# Designing a minibinder against a Methanobrevibacter DUF4325 protein

Target sequence: MKTIIIKDLINHSLESNFAAYELFDVINQCPEEDIIIDFTDVTFISRSFAQAYFSKKIKCGKNINEINLSGEAKDFFNTIRRNFE

Starting binder sequence: SAEEEAILFDVAEDINEVIYKEAKRRNGGKSEGLVKSESELMKYIEEGEDEIYAEIEKRGLDADKNYDRVVELMIEQFSN

Here is the predicted structure of the unmutated complex.
Amino acid sequence: MKTIIIKDLINHSLESNFAAYELFDVINQCPEEDIIIDFTDVTFISRSFAQAYFSKKIKCGKNINEINLSGEAKDFFNTIRRNFE
Amino acid sequence: SAEEEAILFDVAEDINEVIYKEAKRRNGGKSEGLVKSESELMKYIEEGEDEIYAEIEKRGLDADKNYDRVVELMIEQFSN
């Protein structure tokens, strides 16, 4: 199991599809099949990031779980998630 | 058609990822600070015009007809 603290990897503000590509470069390099994405201290998620994230997630094949996302950012992220289910 | 639109969306995503990889290569393999504006993205799109055309044709669609829509989708995916 690998935990990625996304704020430390990228930023507290997840503003672009490119940030999602960077995240998945790291995920795909991990030998672990179980990945946890820790959204602690993330204050903003753009539509561009969320769309790219879920597009990559459904193709990835690994078991990816998100933790510590809360508030409006969580509600928005879940709204986008539904487009990929 | 809805089927053609889904293909064009996928083309736009694939090309945006190619641009990401090229921008990263130009930045010494580092992802920090890549492509910070739509204007910068458009420079990569202009450089890669032939590749965009080729990818559309590879998917069985008319590139002359669909090029502008693919660019529009790339921008939406980047800045939305």

The target is a DUF4325 domain-containing protein from Methanobrevibacter, or possibly one domain of it, and the binder is an 80-residue miniprotein. All structures and binding outcomes here come from computation, not measurement.

The site centres on two target aromatics, Phe18 and Tyr21, accompanied by acidic Glu22 and Asp25. A second helical stretch of the target presents Arg47, Ser48, Ser55, Lys56 and Lys59. In the starting binder, helix 1 lays Tyr20 against the aromatics and pairs Glu13 and Glu17 with the lysines. The following loop touches target Phe18 and Glu22, while the binder's C-terminal end meets target Arg47 and Ser48. Every change is made in the binder, and each candidate is compared with the best design so far.

## Candidate 1

With Leu34→Arg + Glu76→Asn + Phe78→Leu, predicted affinity decreases. Binder loop position 34 loses a light touch on target Phe18, and position 76 in helix 3 loses one on target Ser48. The new Leu78 keeps its backbone hydrogen bond to that serine and adds packing against target Phe18, apparently too little to compensate.

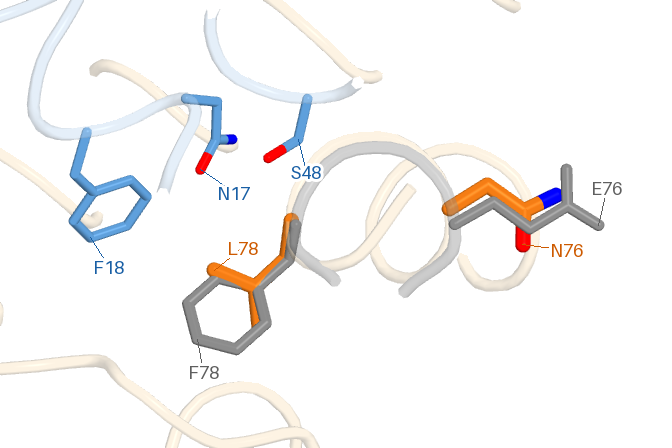
Phe78→Leu and Glu76→Asn near target Asn17, Phe18 and Ser48, with old side chains gray, new ones orange and target residues blue. Here and below, any dashes link polar atoms that lie close in one sampled model; a bond that most other predictions lack is treated as absent in the text.

## Candidate 2

Glu17→Thr + Tyr20→Met + Gln77→Thr is predicted to bind far worse, and no reliable bound arrangement emerges. Previously, binder Glu17 formed a salt bridge with target Lys56, while binder Tyr20 lay against target Phe18, Tyr21 and Glu22 and hydrogen-bonded to Asp25. Removing both a charge and a ring from helix 1 plausibly unseats it, though the change in helix 3 may contribute.

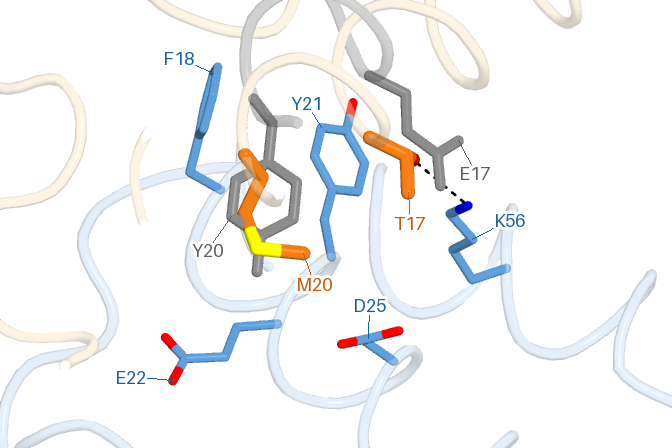
Tyr20→Met and Glu17→Thr with target Phe18, Tyr21, Glu22, Asp25 and Lys56.

## Candidate 3

The calculation disfavors Gln77→Val + Phe78→Leu + Asn80→Ser. These C-terminal positions all lose their backbone hydrogen bonds to target Ser48, leaving only packing against target Asn17 and Arg47. Far along the chain, binder Glu13 also loses its bonds to target Ser55 and Lys59, suggesting that the whole binder shifts.

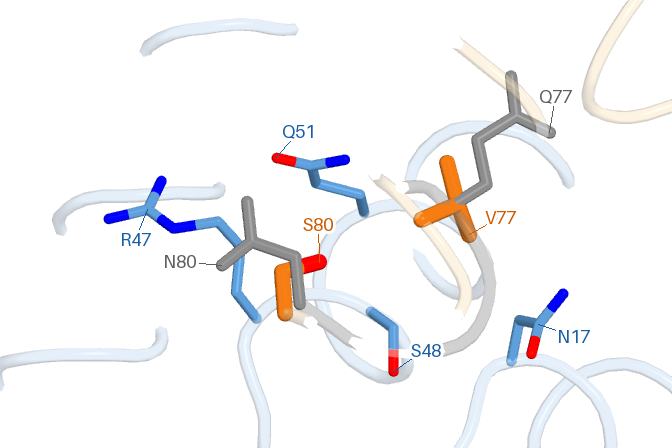
Asn80→Ser and Gln77→Val with target Asn17, Arg47, Ser48 and Gln51.

## Candidate 4

Glu13→Ile + Val35→Lys + Gly48→Leu leaves predicted affinity about the same. Binder position 13 trades its hydrogen bond to target Ser55 and salt bridge with Lys59 for packing against target Ala52 and Ser55 and a backbone hydrogen bond to Tyr21. Binder Asp14 takes over the salt bridge. Neither the new Lys35 nor Leu48 holds a target contact, and gains and losses may simply cancel. The changes are not kept.

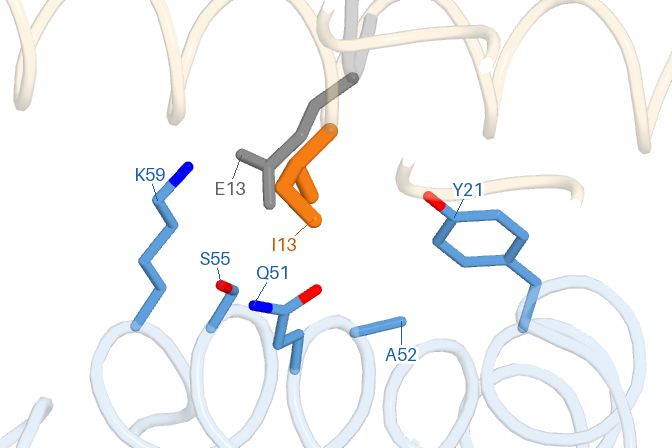
Glu13→Ile with target Tyr21, Gln51, Ala52, Ser55 and Lys59.

## Candidate 5

Asn16→Asp makes essentially no difference to predicted binding. This helix 1 position exchanges packing against target Tyr21 for a hydrogen bond to target Asn17, whose amide is a natural partner for a carboxylate. The starting binder remains the best design so far.

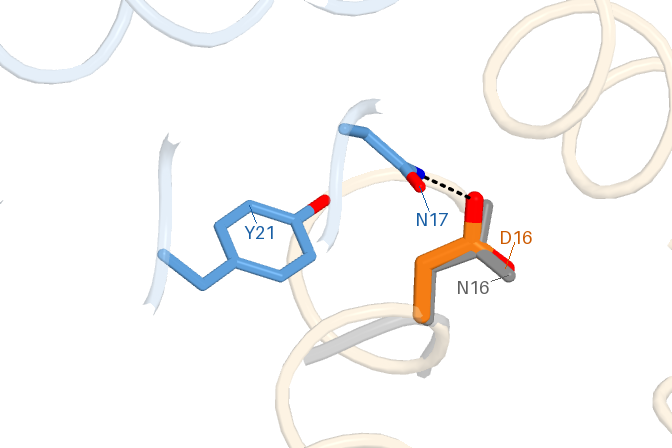
Asn16→Asp with target Asn17 and Tyr21.

## Candidate 6

With Phe9→Met + Ser31→Leu + Gln77→Met, the modelled interface deteriorates. Binder position 9 no longer grazes target Gln51, and position 77 loses its backbone hydrogen bond to target Ser48. In the loop, Leu31 rests against target Glu22 as serine did, but offers only hydrocarbon to a charged neighbour. Any of the three could be responsible.

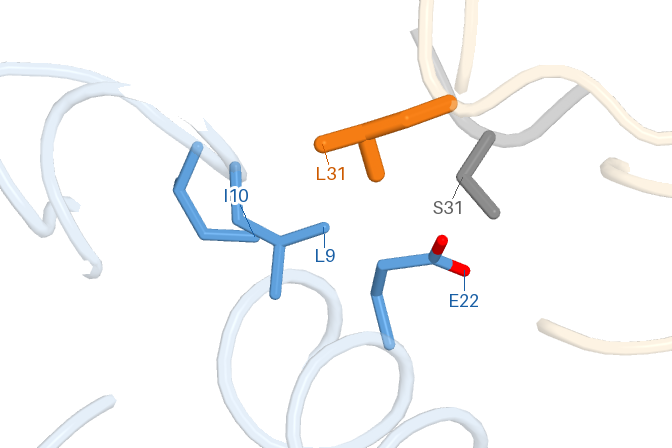
Ser31→Leu with target Leu9, Ile10 and Glu22.

## Candidate 7

Phe9→Val + Glu17→Pro + Glu76→Gln sharply decreases predicted affinity and yields no dependable placement on the target. Proline is the likeliest cause, although it is not tested alone. It cannot replace the glutamate's salt bridge to target Lys56, and it lacks the backbone NH needed for regular hydrogen bonding within helix 1.

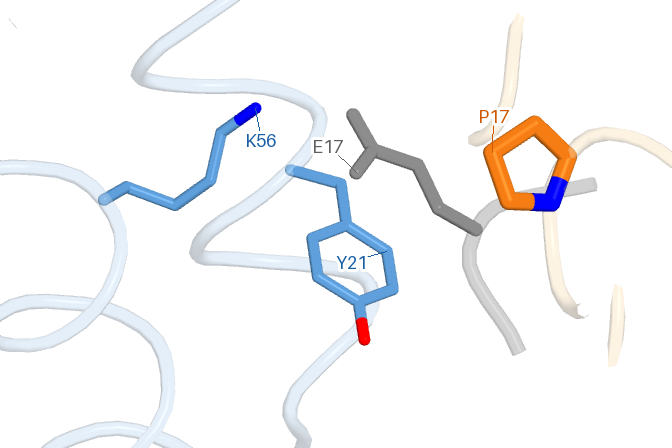
Glu17→Pro laid onto the earlier design's pose, with target Tyr21 and Lys56.

## Candidate 8

Tyr20→Trp is predicted to bind far better. The tyrosine packed against target Phe18, Tyr21 and Glu22 and hydrogen-bonded to Asp25, whereas tryptophan packs against all four. Its larger ring system probably covers this patch more fully, outweighing the lost bond. Binder Ser31 also now hydrogen-bonds to target Glu22. This becomes the best design so far, and Trp20 is carried forward.

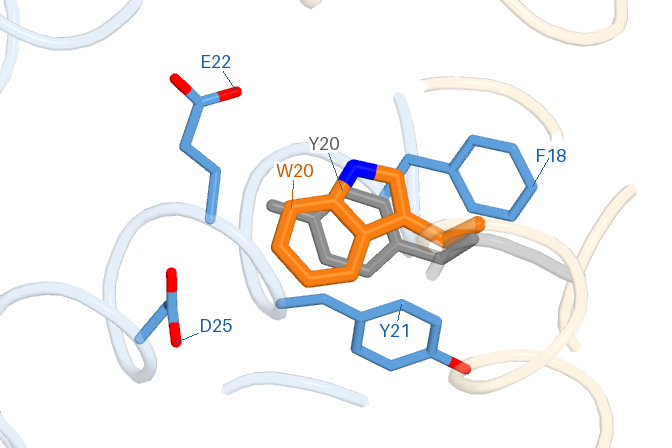
Tyr20→Trp with target Phe18, Tyr21, Glu22 and Asp25.

## Candidate 9

Glu32→Lys is disfavored by the calculation. Neither side chain at this binder loop position holds a lasting contact with the target, so the contacts do not explain the result.

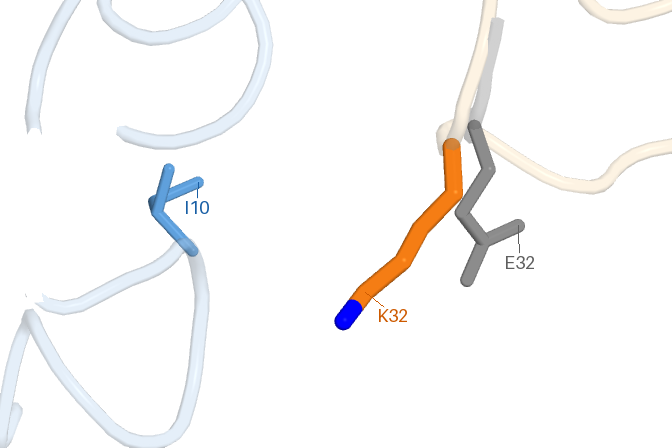
Glu32→Lys with target Ile10.

## Candidate 10

After Gly33→Ile, predicted affinity decreases steeply. Isoleucine reaches target Ala19, where glycine had no stable contact, but binder Leu34 comes away from target Phe18 and binder Phe9 from target Gln51. With the surrounding sequence unchanged, replacing flexible glycine with a branched residue may push the loop into a less suitable shape.

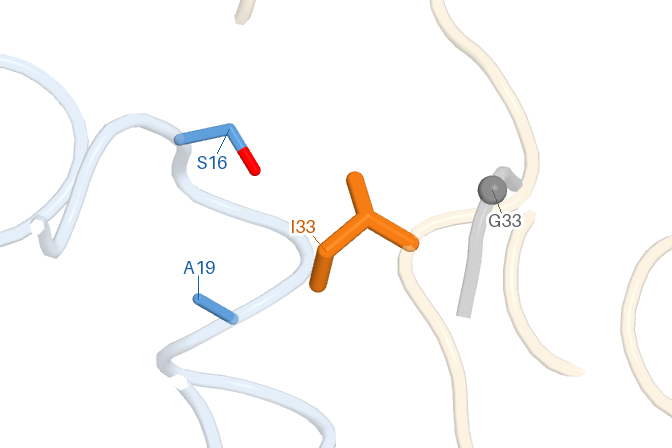
Gly33→Ile with target Ser16 and Ala19, the old binder laid onto the new pose.

## Candidate 11

Asn16→Asp, now alongside binder Trp20, is predicted to bind worse. Aspartate keeps the packing against target Tyr21 and adds a hydrogen bond to target Asn17, so the contacts reveal no obvious penalty. The same change was neutral beside binder Tyr20, which suggests that its effect depends on the residue one helical turn away.

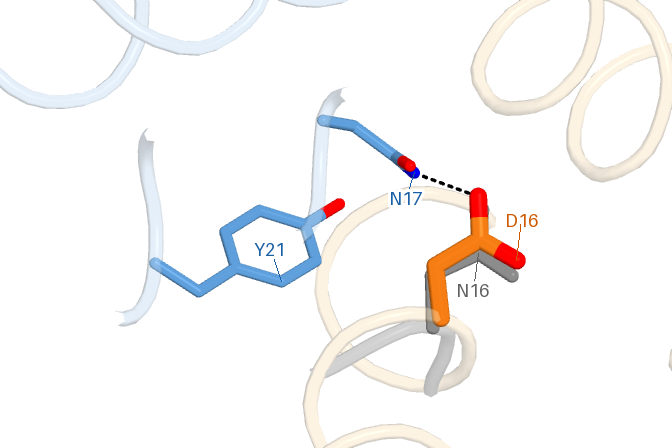
Asn16→Asp beside target Asn17 and Tyr21.

## Candidate 12

With Glu76→Gln, predicted affinity is roughly unchanged. The glutamate in binder helix 3 only brushes target Ser48, and glutamine finds no regular partner, so little seems to be at stake in this arrangement. Glutamate stays.

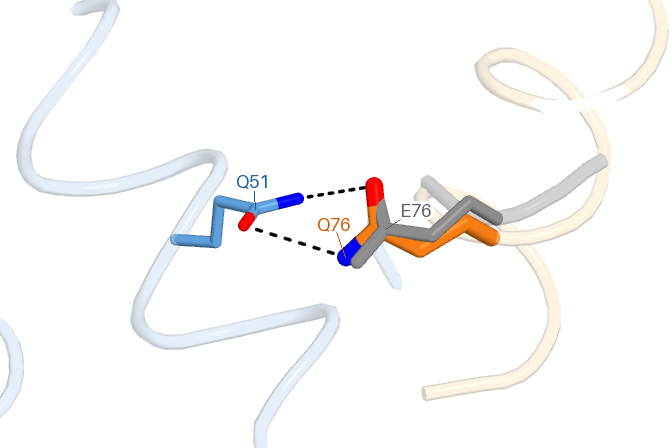
Glu76→Gln with target Gln51.

## Candidate 13

Asp10→Gln decreases predicted affinity. A salt bridge from binder helix 1 to target Lys59 becomes a hydrogen bond from a neutral amide. Because the partner stays the same, the negative charge itself probably matters.

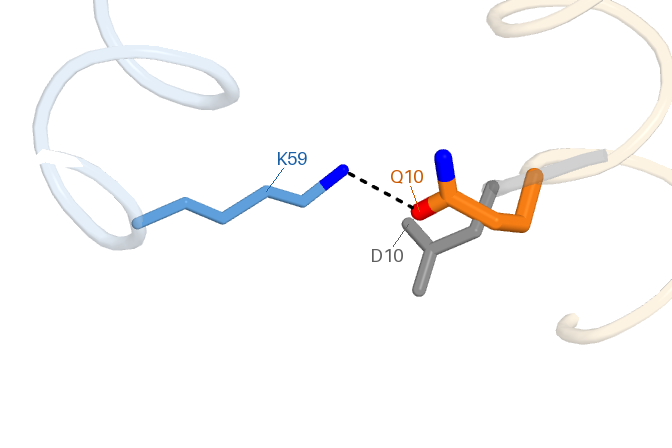
Asp10→Gln with target Lys59.

## Candidate 14

With Glu32→Lys + Gly33→Ile + Lys36→Leu, the modelled interface improves. Three binder loop positions that had no stable contacts now all engage. Lys32 lies along target Leu9, Ile10 and Glu22 and hydrogen-bonds to the backbone of that leucine, an arrangement suited to a long chain with a polar tip. Ile33 meets target Asn11, and Leu36 covers target Phe18. That ring also gains binder Ala23 as a neighbour while losing binder Val35.

The first two changes were each disfavored alone, so the loop probably rearranges cooperatively. Leu36 may enable this, but it is never tested separately. All three changes are carried forward.

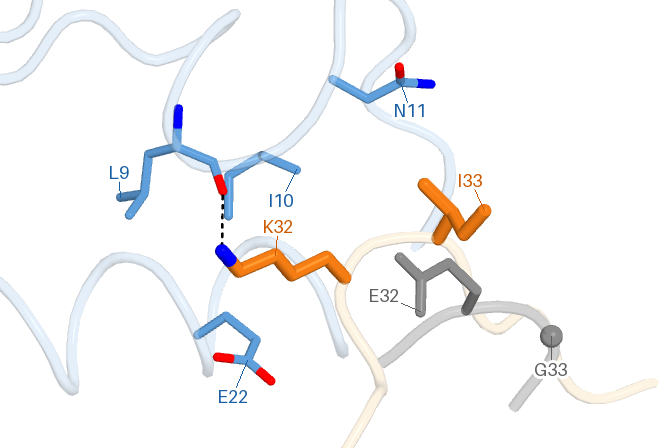
Glu32→Lys and Gly33→Ile with target Leu9, Ile10, Asn11 and Glu22, the old binder laid onto the new pose.

## Candidate 15

Ala6→Lys + Asp62→Ser + Ser79→Asn is predicted to bind worse. Binder positions 6 and 62 have no persistent target contact before or after, while position 79 in the tail loses its backbone hydrogen bond to target Arg47. Binder Lys32 also loses its hydrogen bond to target Leu9 and its packing against Glu22, so the cost may be spread across the interface.

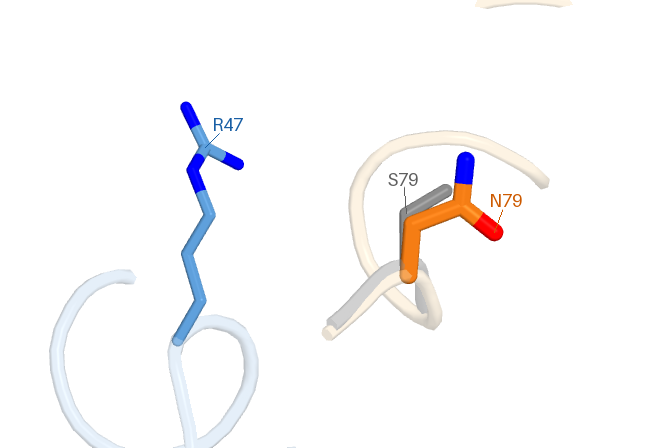
Ser79→Asn with target Arg47.

## Candidate 16

Glu13→Ile on its own is strongly disfavored by the calculation. As in candidate 4, the polar bonds to target Ser55 and Lys59 disappear and binder Asp14 picks up the lysine. This time, however, isoleucine does not pack against target Ala52, and the binder loop loses hydrogen bonds to target Glu22 and Leu9. The glutamate may hold an orientation that the remodelled loop needs, which would fit the earlier neutral result, although other changes accompanied it there.

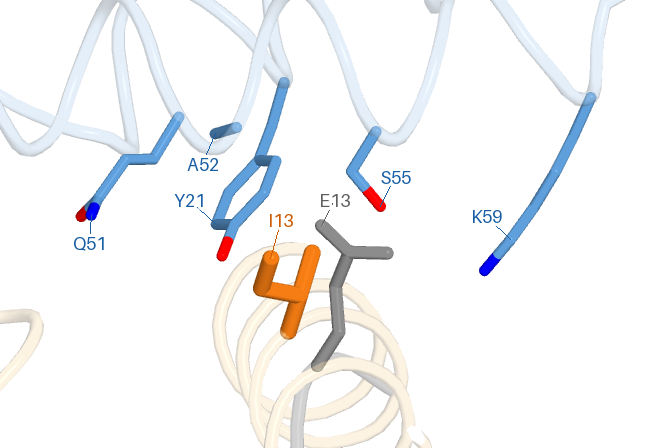
Glu13→Ile beside target Tyr21, Gln51, Ala52, Ser55 and Lys59.

## What this target wants from a binder

The best design overall is candidate 14, carrying Tyr20→Trp + Glu32→Lys + Gly33→Ile + Lys36→Leu. It is predicted to bind far better than the starting binder, and its interface is modelled with confidence.

Final binder sequence: SAEEEAILFDVAEDINEVIWKEAKRRNGGKSKILVLSESELMKYIEEGEDEIYAEIEKRGLDADKNYDRVVELMIEQFSN

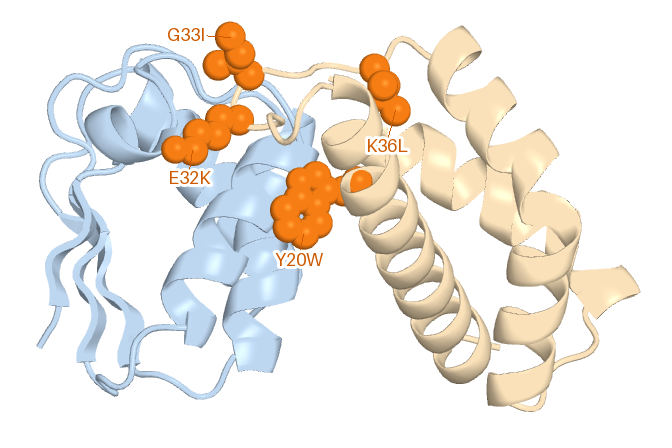
The whole final complex, with the target pale blue, the binder pale orange and side chains that differ from the start as orange spheres.

The predictions favor a large aromatic at binder position 20, with tryptophan spanning target Phe18, Tyr21, Glu22 and Asp25. They also favor acidic side chains along helix 1, with binder Asp10 and Glu13 facing target Lys59 and binder Glu17 facing target Lys56.

In the binder loop, Lys32, Ile33 and Leu36 are favored as a set, placing hydrophobic leucines 34 and 36 against target Phe18. At the far end of the final model, binder Phe78 packs against the same ring, binder Glu76 pairs with target Arg47, and the small polar Ser79 and Asn80 supply hydrogen bonds to target Ser46, Arg47 and Ser48.

The calculations argue against removing the charge at binder position 10 or 13, placing Asp16 beside Trp20, or introducing Lys32 or Ile33 alone. Proline within helix 1 and substitutions in the C-terminal residues also look best avoided, although that evidence comes only from combined changes.